# Fitting a helical minibinder to a Fido domain-containing protein

A surface that mixes aromatic and aliphatic side chains with charged ones poses a double problem: a binder has to cover the greasy parts while compensating the polar groups for the water they lose. The site here, on a Fido domain-containing protein from Meiothermus hypogaeus, is such a surface, built from helices, strands and loops and rich in arginine.

The target sequence: MALPSASFFYRYKGHRYPTGKLVEVLHRNALVRYGGLEGVRDKSALESALYAPISTAGGEDAYPTFFSKVAALGFRLVRNHAFHDANKRTAWLVVETTLHANNYYISRPAIEIEDIMVMMAAGYLSIEGFRVFLLIACNQDYTDKHL

The starting minibinder, 72 residues long: MSFRDLLDDDDVSDADKLVEAIDLLFEARKEHADDPDKRDEVNRFFRDFLDALDKGNIEEALDIVRDLLDDI

The two are predicted to dock like this:
């Protein structure tokens, strides 16, 4: 899918997702608060994460639901280590912004969110586990297989 | 420098203005998390900000954050 380079979002199957343009702004915001080295360490790793929502396998979406797409986006941003610094913080800002852009709102305290992101970075939380967390955090029915 | 001063400074890039605007939005959500009416209001401003960005209207997006700060 070709995306305009000036756009902050792209649309896919009824939802909107951040482009690299928006993610770069969010990463710079993360650095303002916490310091660290600017810039993208691995552009391919970043693009792989950003395109997770539209990823397909065998002609079907690899992540079939909205929350699975957002979970995959956040997971890859954390695990791919695309930035020099602030990978966990940027991943969360991207996830939260994407949820807000689709009218879902996080209602969990910051300490729980930090713990979840640390667990995911360390390899103790799967994409599906993160999807369930996001559903709970947005006050959605986490047993709904269509979310 | 205040956000209003930043907006009026033609030497500050749109990207730098957006970084500060986003910071203020997240701070407002944190500050008002325990007040349902204020939380819902901040969430509406955040959504409107993202809608303006989606349309490519950076000036509108920045104005929305300025309006939020005047309300809180």

All the structures are computed models, so every effect on binding is a prediction rather than a measurement. Each step makes one or two substitutions in the best design so far.

## 1. F46N/D54Y

With F46N/D54Y, both in binder helix 3, predicted affinity falls sharply. Asn46 hydrogen-bonds to the target's His100, where the phenylalanine rested. Tyr54 lies against target Phe9, Arg11 and Arg16 and hydrogen-bonds to Arg11, but gives up the aspartate's salt bridges to those arginines. The binder's Phe26 also leaves target Leu93 and Glu96 for Arg33. Either substitution could be responsible, and neither is kept.

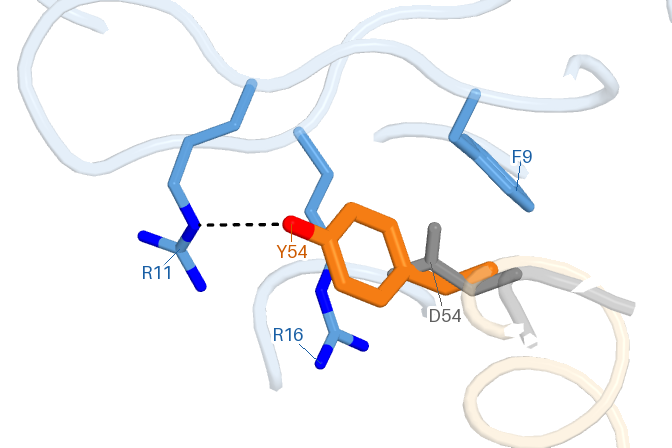
D54Y beside Phe9, Arg11 and Arg16, with the old side chain gray, the new one orange and target residues blue. These views use one predicted model apiece and draw its polar contacts as dashes; the text counts only contacts that most of the models share.

## 2. R47S

R47S, in helix 3, is predicted to bind better and is carried forward. The arginine only grazes the target's Asn103 and Tyr105, whereas serine hydrogen-bonds to Tyr105. A short polar group probably fits beside this loop more easily than a long, flexible chain.

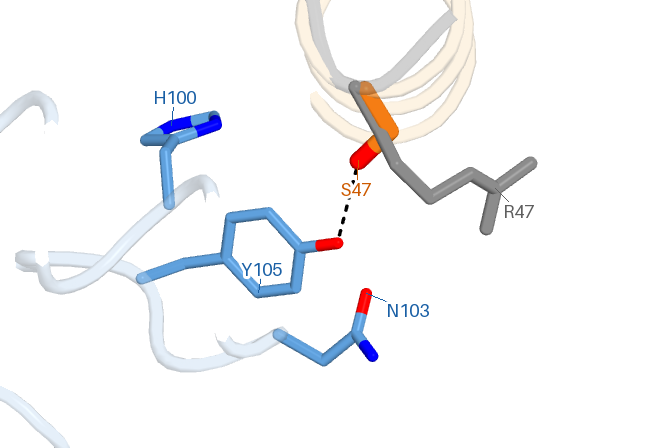
R47S with target His100, Asn103 and Tyr105.

## 3. L50E

L50E, a turn further along helix 3, is expected to be a much weaker binder. Leucine nestles among the target's Phe9, Thr97, His100 and Ala101; with glutamate, the binder cannot be placed reliably. The likely cause is the cost of burying a carboxylate in a largely nonpolar hollow.

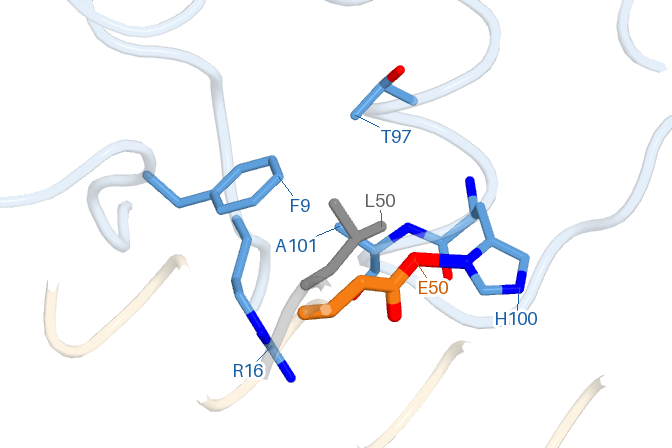
L50E with target Phe9, Arg16, Thr97, His100 and Ala101.

## 4. F26L/R29Q

The helix 2 pair F26L/R29Q gives a far poorer predicted binder. Leu26 still reaches target Leu93 but loses the ring's contact with Glu96. The binder's Arg29 forms a salt bridge to Glu96 and hydrogen-bonds to target His100 and the Ile106 backbone, while glutamine merely brushes Glu96 and His100. Both positions lose contacts, so their shares cannot be separated here.

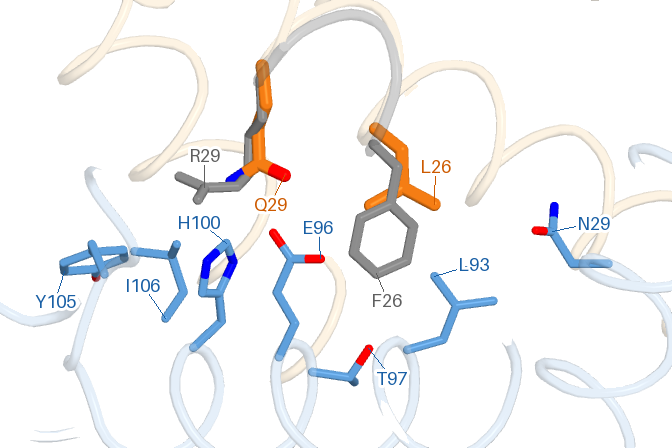
F26L/R29Q with target Asn29, Leu93, Glu96, Thr97, His100, Tyr105 and Ile106.

## 5. D23L

D23L, in helix 2, is predicted to bind far worse. The aspartate forms a salt bridge with the target's Arg33, and the leucine variant has no dependable bound arrangement. Presumably a hydrocarbon leaves that arginine short of a charge partner.

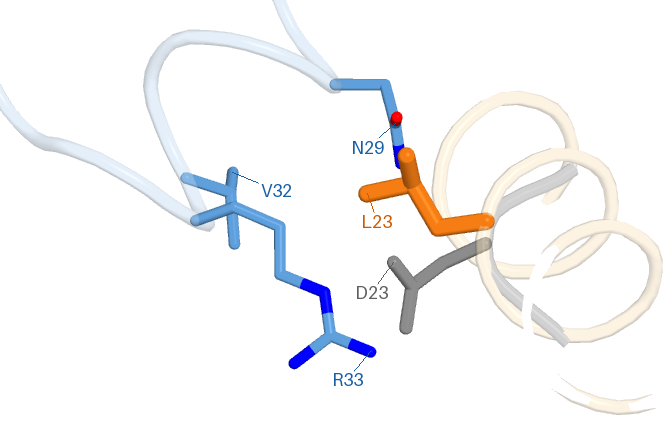
D23L laid onto the earlier design's pose, with target Asn29, Val32 and Arg33.

## 6. S47M

Predicted affinity falls steeply with S47M. Methionine loses the serine's hydrogen bond to target Tyr105 and, like the original arginine, only skims Asn103 and Tyr105. This again suggests that long side chains fit poorly here, and Ser47 stays.

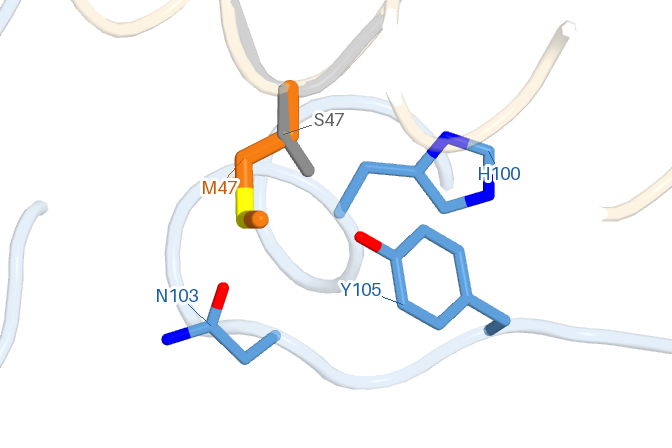
S47M near target His100, Asn103 and Tyr105.

## 7. F26K

F26K is expected to be a far weaker binder. Lysine keeps contact with target Leu93 and hydrogen-bonds to target Asn29, but does not lie against Glu96 as the ring does. The binder's Arg29 also loses its bond to the target's Ile106 backbone. A flexible, charged chain seems a poor replacement for a broad aromatic face.

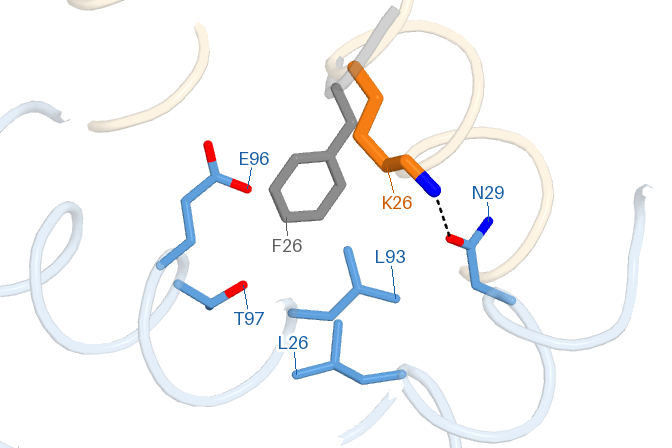
F26K with target Leu26, Asn29, Leu93, Glu96 and Thr97.

## 8. A15S/D51Q

A15S/D51Q, in helices 2 and 3 respectively, is predicted to bind much worse. Ser15 gains a hydrogen bond to target Arg28, which alanine scarcely reaches, while Gln51 loses the aspartate's salt bridge to target Arg16. The lost ion pair may outweigh the new bond, although neither substitution is tested alone.

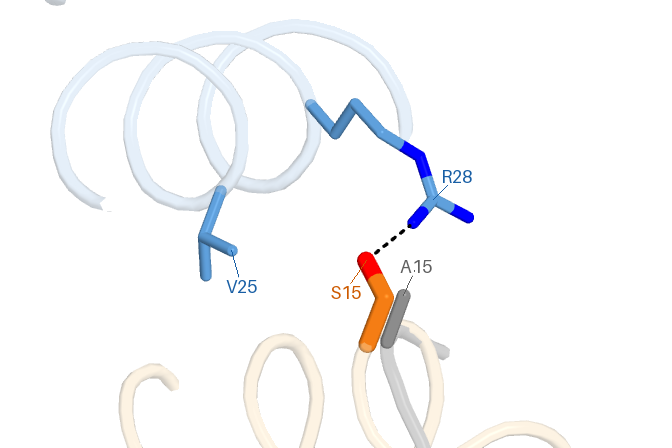
A15S with target Val25 and Arg28.

## 9. F46T

F46T leaves predicted affinity about the same. Threonine sits against the target's His100, as phenylalanine does, and binder Asn43 gains a backbone hydrogen bond with target Tyr105. The ring appears dispensable, but the best design so far keeps Phe46.

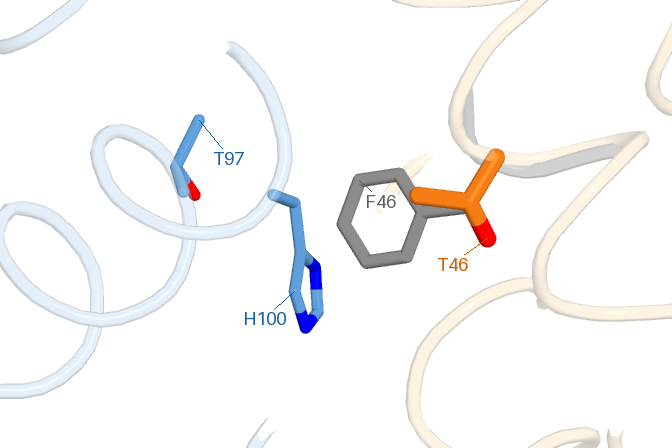
F46T beside target Thr97 and His100.

## 10. F26Y

With F26Y, predicted affinity rises, giving a new best design so far. Tyrosine preserves the contacts with target Leu93 and Glu96, reaches His100, and hydrogen-bonds to Thr97, including its backbone. The backbone bond between binder Asn43 and target Tyr105 appears too. The hydroxyl plausibly adds a polar anchor without sacrificing the ring's fit.

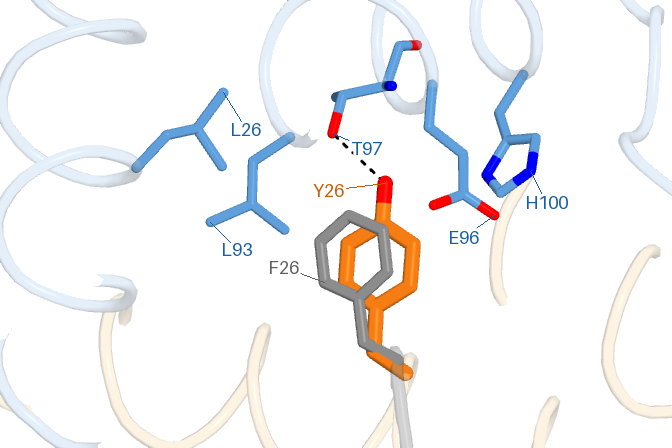
F26Y with target Leu26, Leu93, Glu96, Thr97 and His100.

## 11. V19T

V19T, in helix 2, is a poorer predicted binder. Threonine retains the valine's contacts with target Arg28 and Asn29, including a backbone hydrogen bond with the latter, but loses target Val25. The side chains are similar in shape, so the penalty probably comes from exchanging a methyl for a hydroxyl beside nonpolar surface.

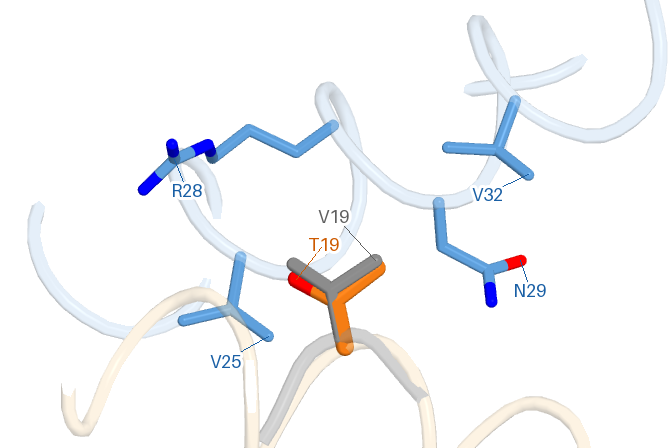
V19T with target Val25, Arg28, Asn29 and Val32.

## 12. D54E/G56N

D54E/G56N, in helix 3 and the following loop, is expected to be a stronger binder, and both substitutions are kept. Glu54 maintains the contact with target Phe9 and the salt bridges to Arg11 and Arg16. Where glycine has no lasting contact, Asn56 hydrogen-bonds to the target's Lys21 and Ala6 backbone. These bonds are an attractive explanation, but the longer acid may also contribute.

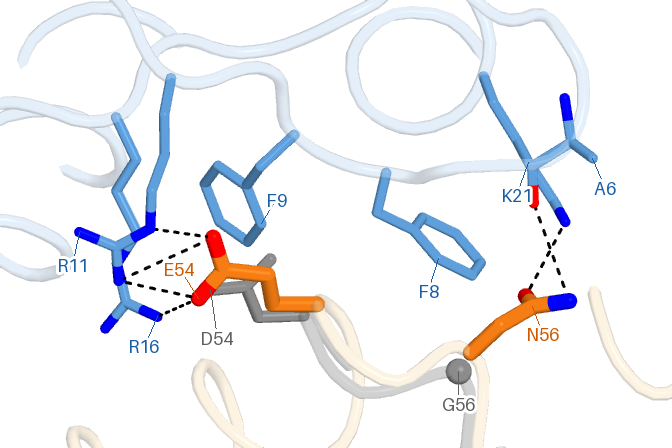
D54E/G56N with target Ala6, Phe8, Phe9, Arg11, Arg16 and Lys21.

## 13. D51S

D51S is predicted to bind worse. The salt bridge to target Arg16 becomes a hydrogen bond from a neutral serine. Elsewhere, binder Glu54 settles against Arg16, and binder Val19 loses target Val25. Together with step 8, this suggests that the negative charge at position 51 matters.

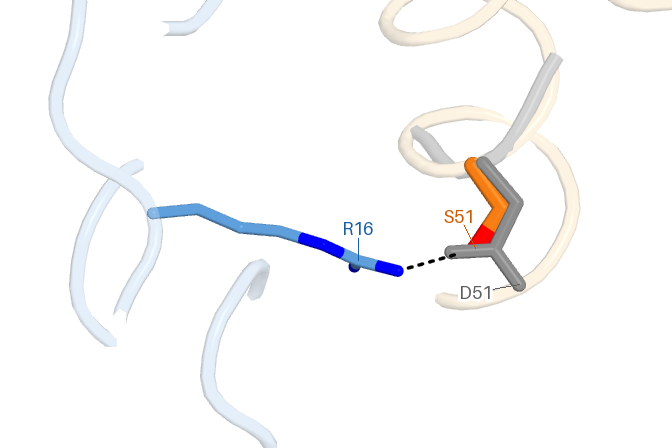
D51S beside target Arg16.

## 14. I22V

I22V, in helix 2, is predicted to bind about equally well and is not adopted. Either side chain touches the target's Leu26, and binder Leu18 picks up a contact with target Val25. Isoleucine's extra carbon seems to add little.

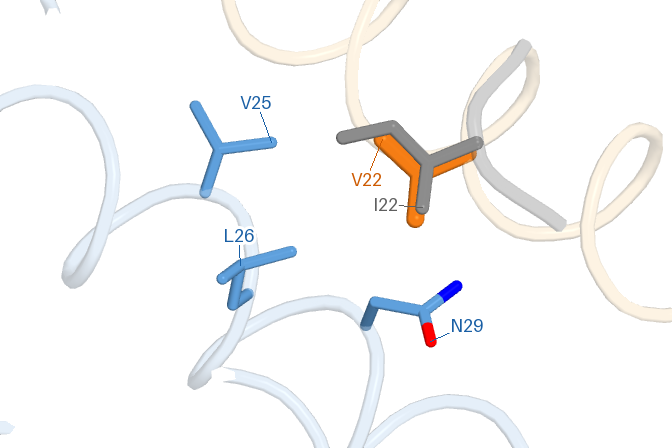
I22V with target Val25, Leu26 and Asn29.

## 15. L18I/L50R

L18I/L50R, spanning helices 2 and 3, is a much poorer predicted binder. Beforehand, Leu18 rests on target Phe8 and Leu50 fills the hollow beside target Phe9; afterwards, the binder's placement is uncertain. Another charge at position 50 is the natural suspect after step 3, though L18I cannot be cleared.

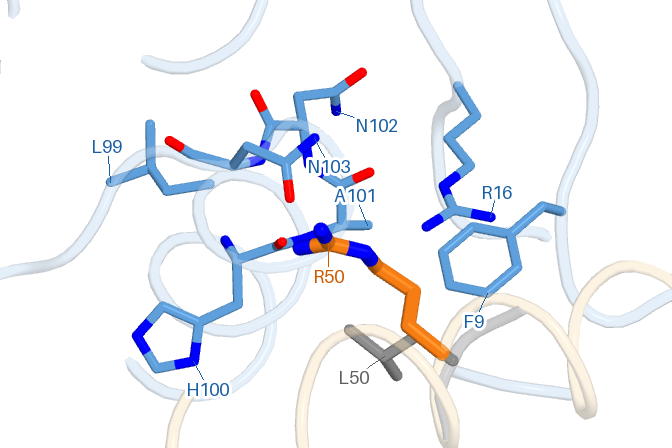
L50R laid onto the earlier design's pose, with target Phe9, Arg16, Leu99, His100, Ala101, Asn102 and Asn103.

## 16. D37E

Predicted affinity is essentially unchanged by D37E, in helix 3. Neither acid makes persistent contact with the target, which probably explains the indifference. Asp37 stays.

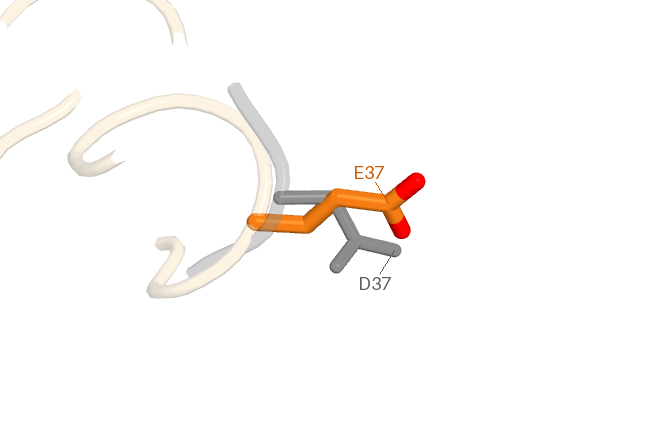
D37E, with no target residue close enough to draw.

## 17. Y26L

Y26L makes predicted affinity fall sharply. Leucine loses the hydrogen bonds to target Thr97 and the contact with His100, and only glances off Asn29, Leu93 and Glu96. Binder Ser47 regains its bond to target Tyr105, which has lapsed in the best design so far, but this does not compensate. Hydrophobicity alone appears insufficient at position 26.

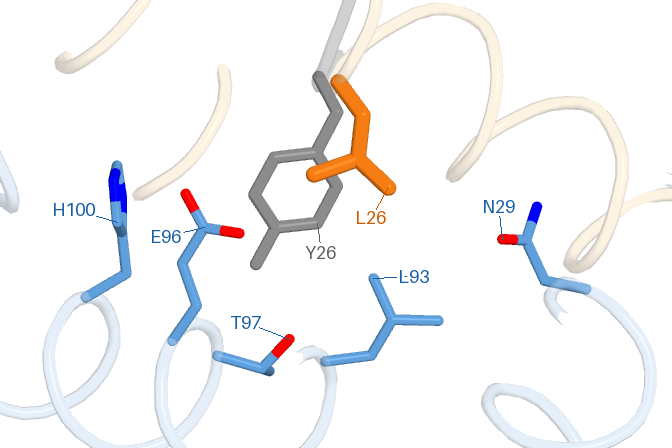
Y26L with target Asn29, Leu93, Glu96, Thr97 and His100.

## What this target wants from a binder

The best design overall comes from step 12 and carries F26Y/R47S/D54E/G56N. It is predicted to bind far better than the start, with a confidently modelled interface.

Its sequence: MSFRDLLDDDDVSDADKLVEAIDLLYEARKEHADDPDKRDEVNRFFSDFLDALEKNNIEEALDIVRDLLDDI

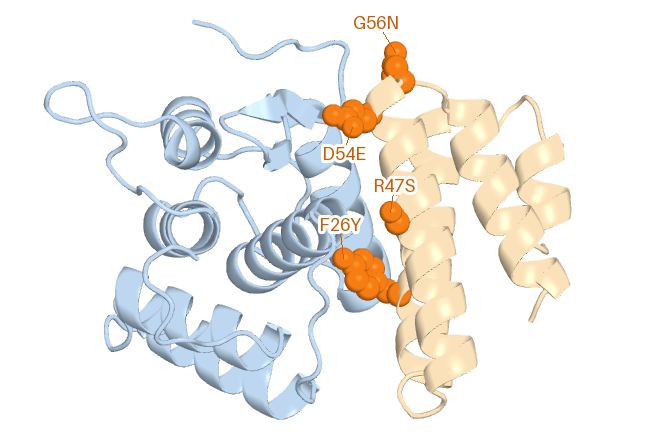
The final complex, with the target pale blue, the binder pale orange and side chains that differ from the start as orange spheres.

The predictions favor an interface carried by binder helices 2 and 3. Position 26 prefers an aromatic ring, best of those tried a tyrosine that bonds to target Thr97. Leucine suits position 50, between the target's Phe9 and His100, and valine suits position 19 better than its polar counterpart.

Around these, the models favor complementary charges: binder Asp23 against target Arg33, binder Asp51 against target Arg16, and an acid at 54 against target Arg11 and Arg16. Binder Arg29 pairs with target Glu96, and binder Asn56 reaches target Ala6 and Lys21, although the evidence for 29, 54 and 56 comes only from paired substitutions. A small serine is preferred at 47, even though its hydrogen bond is absent from the final model.

Valine at 22, glutamate at 37 and threonine at 46 are tolerated without predicted gain. The predictions argue against putting a charge at 50, removing the ring at 26, placing a long side chain at 47, or neutralizing the acids that face the target's arginines.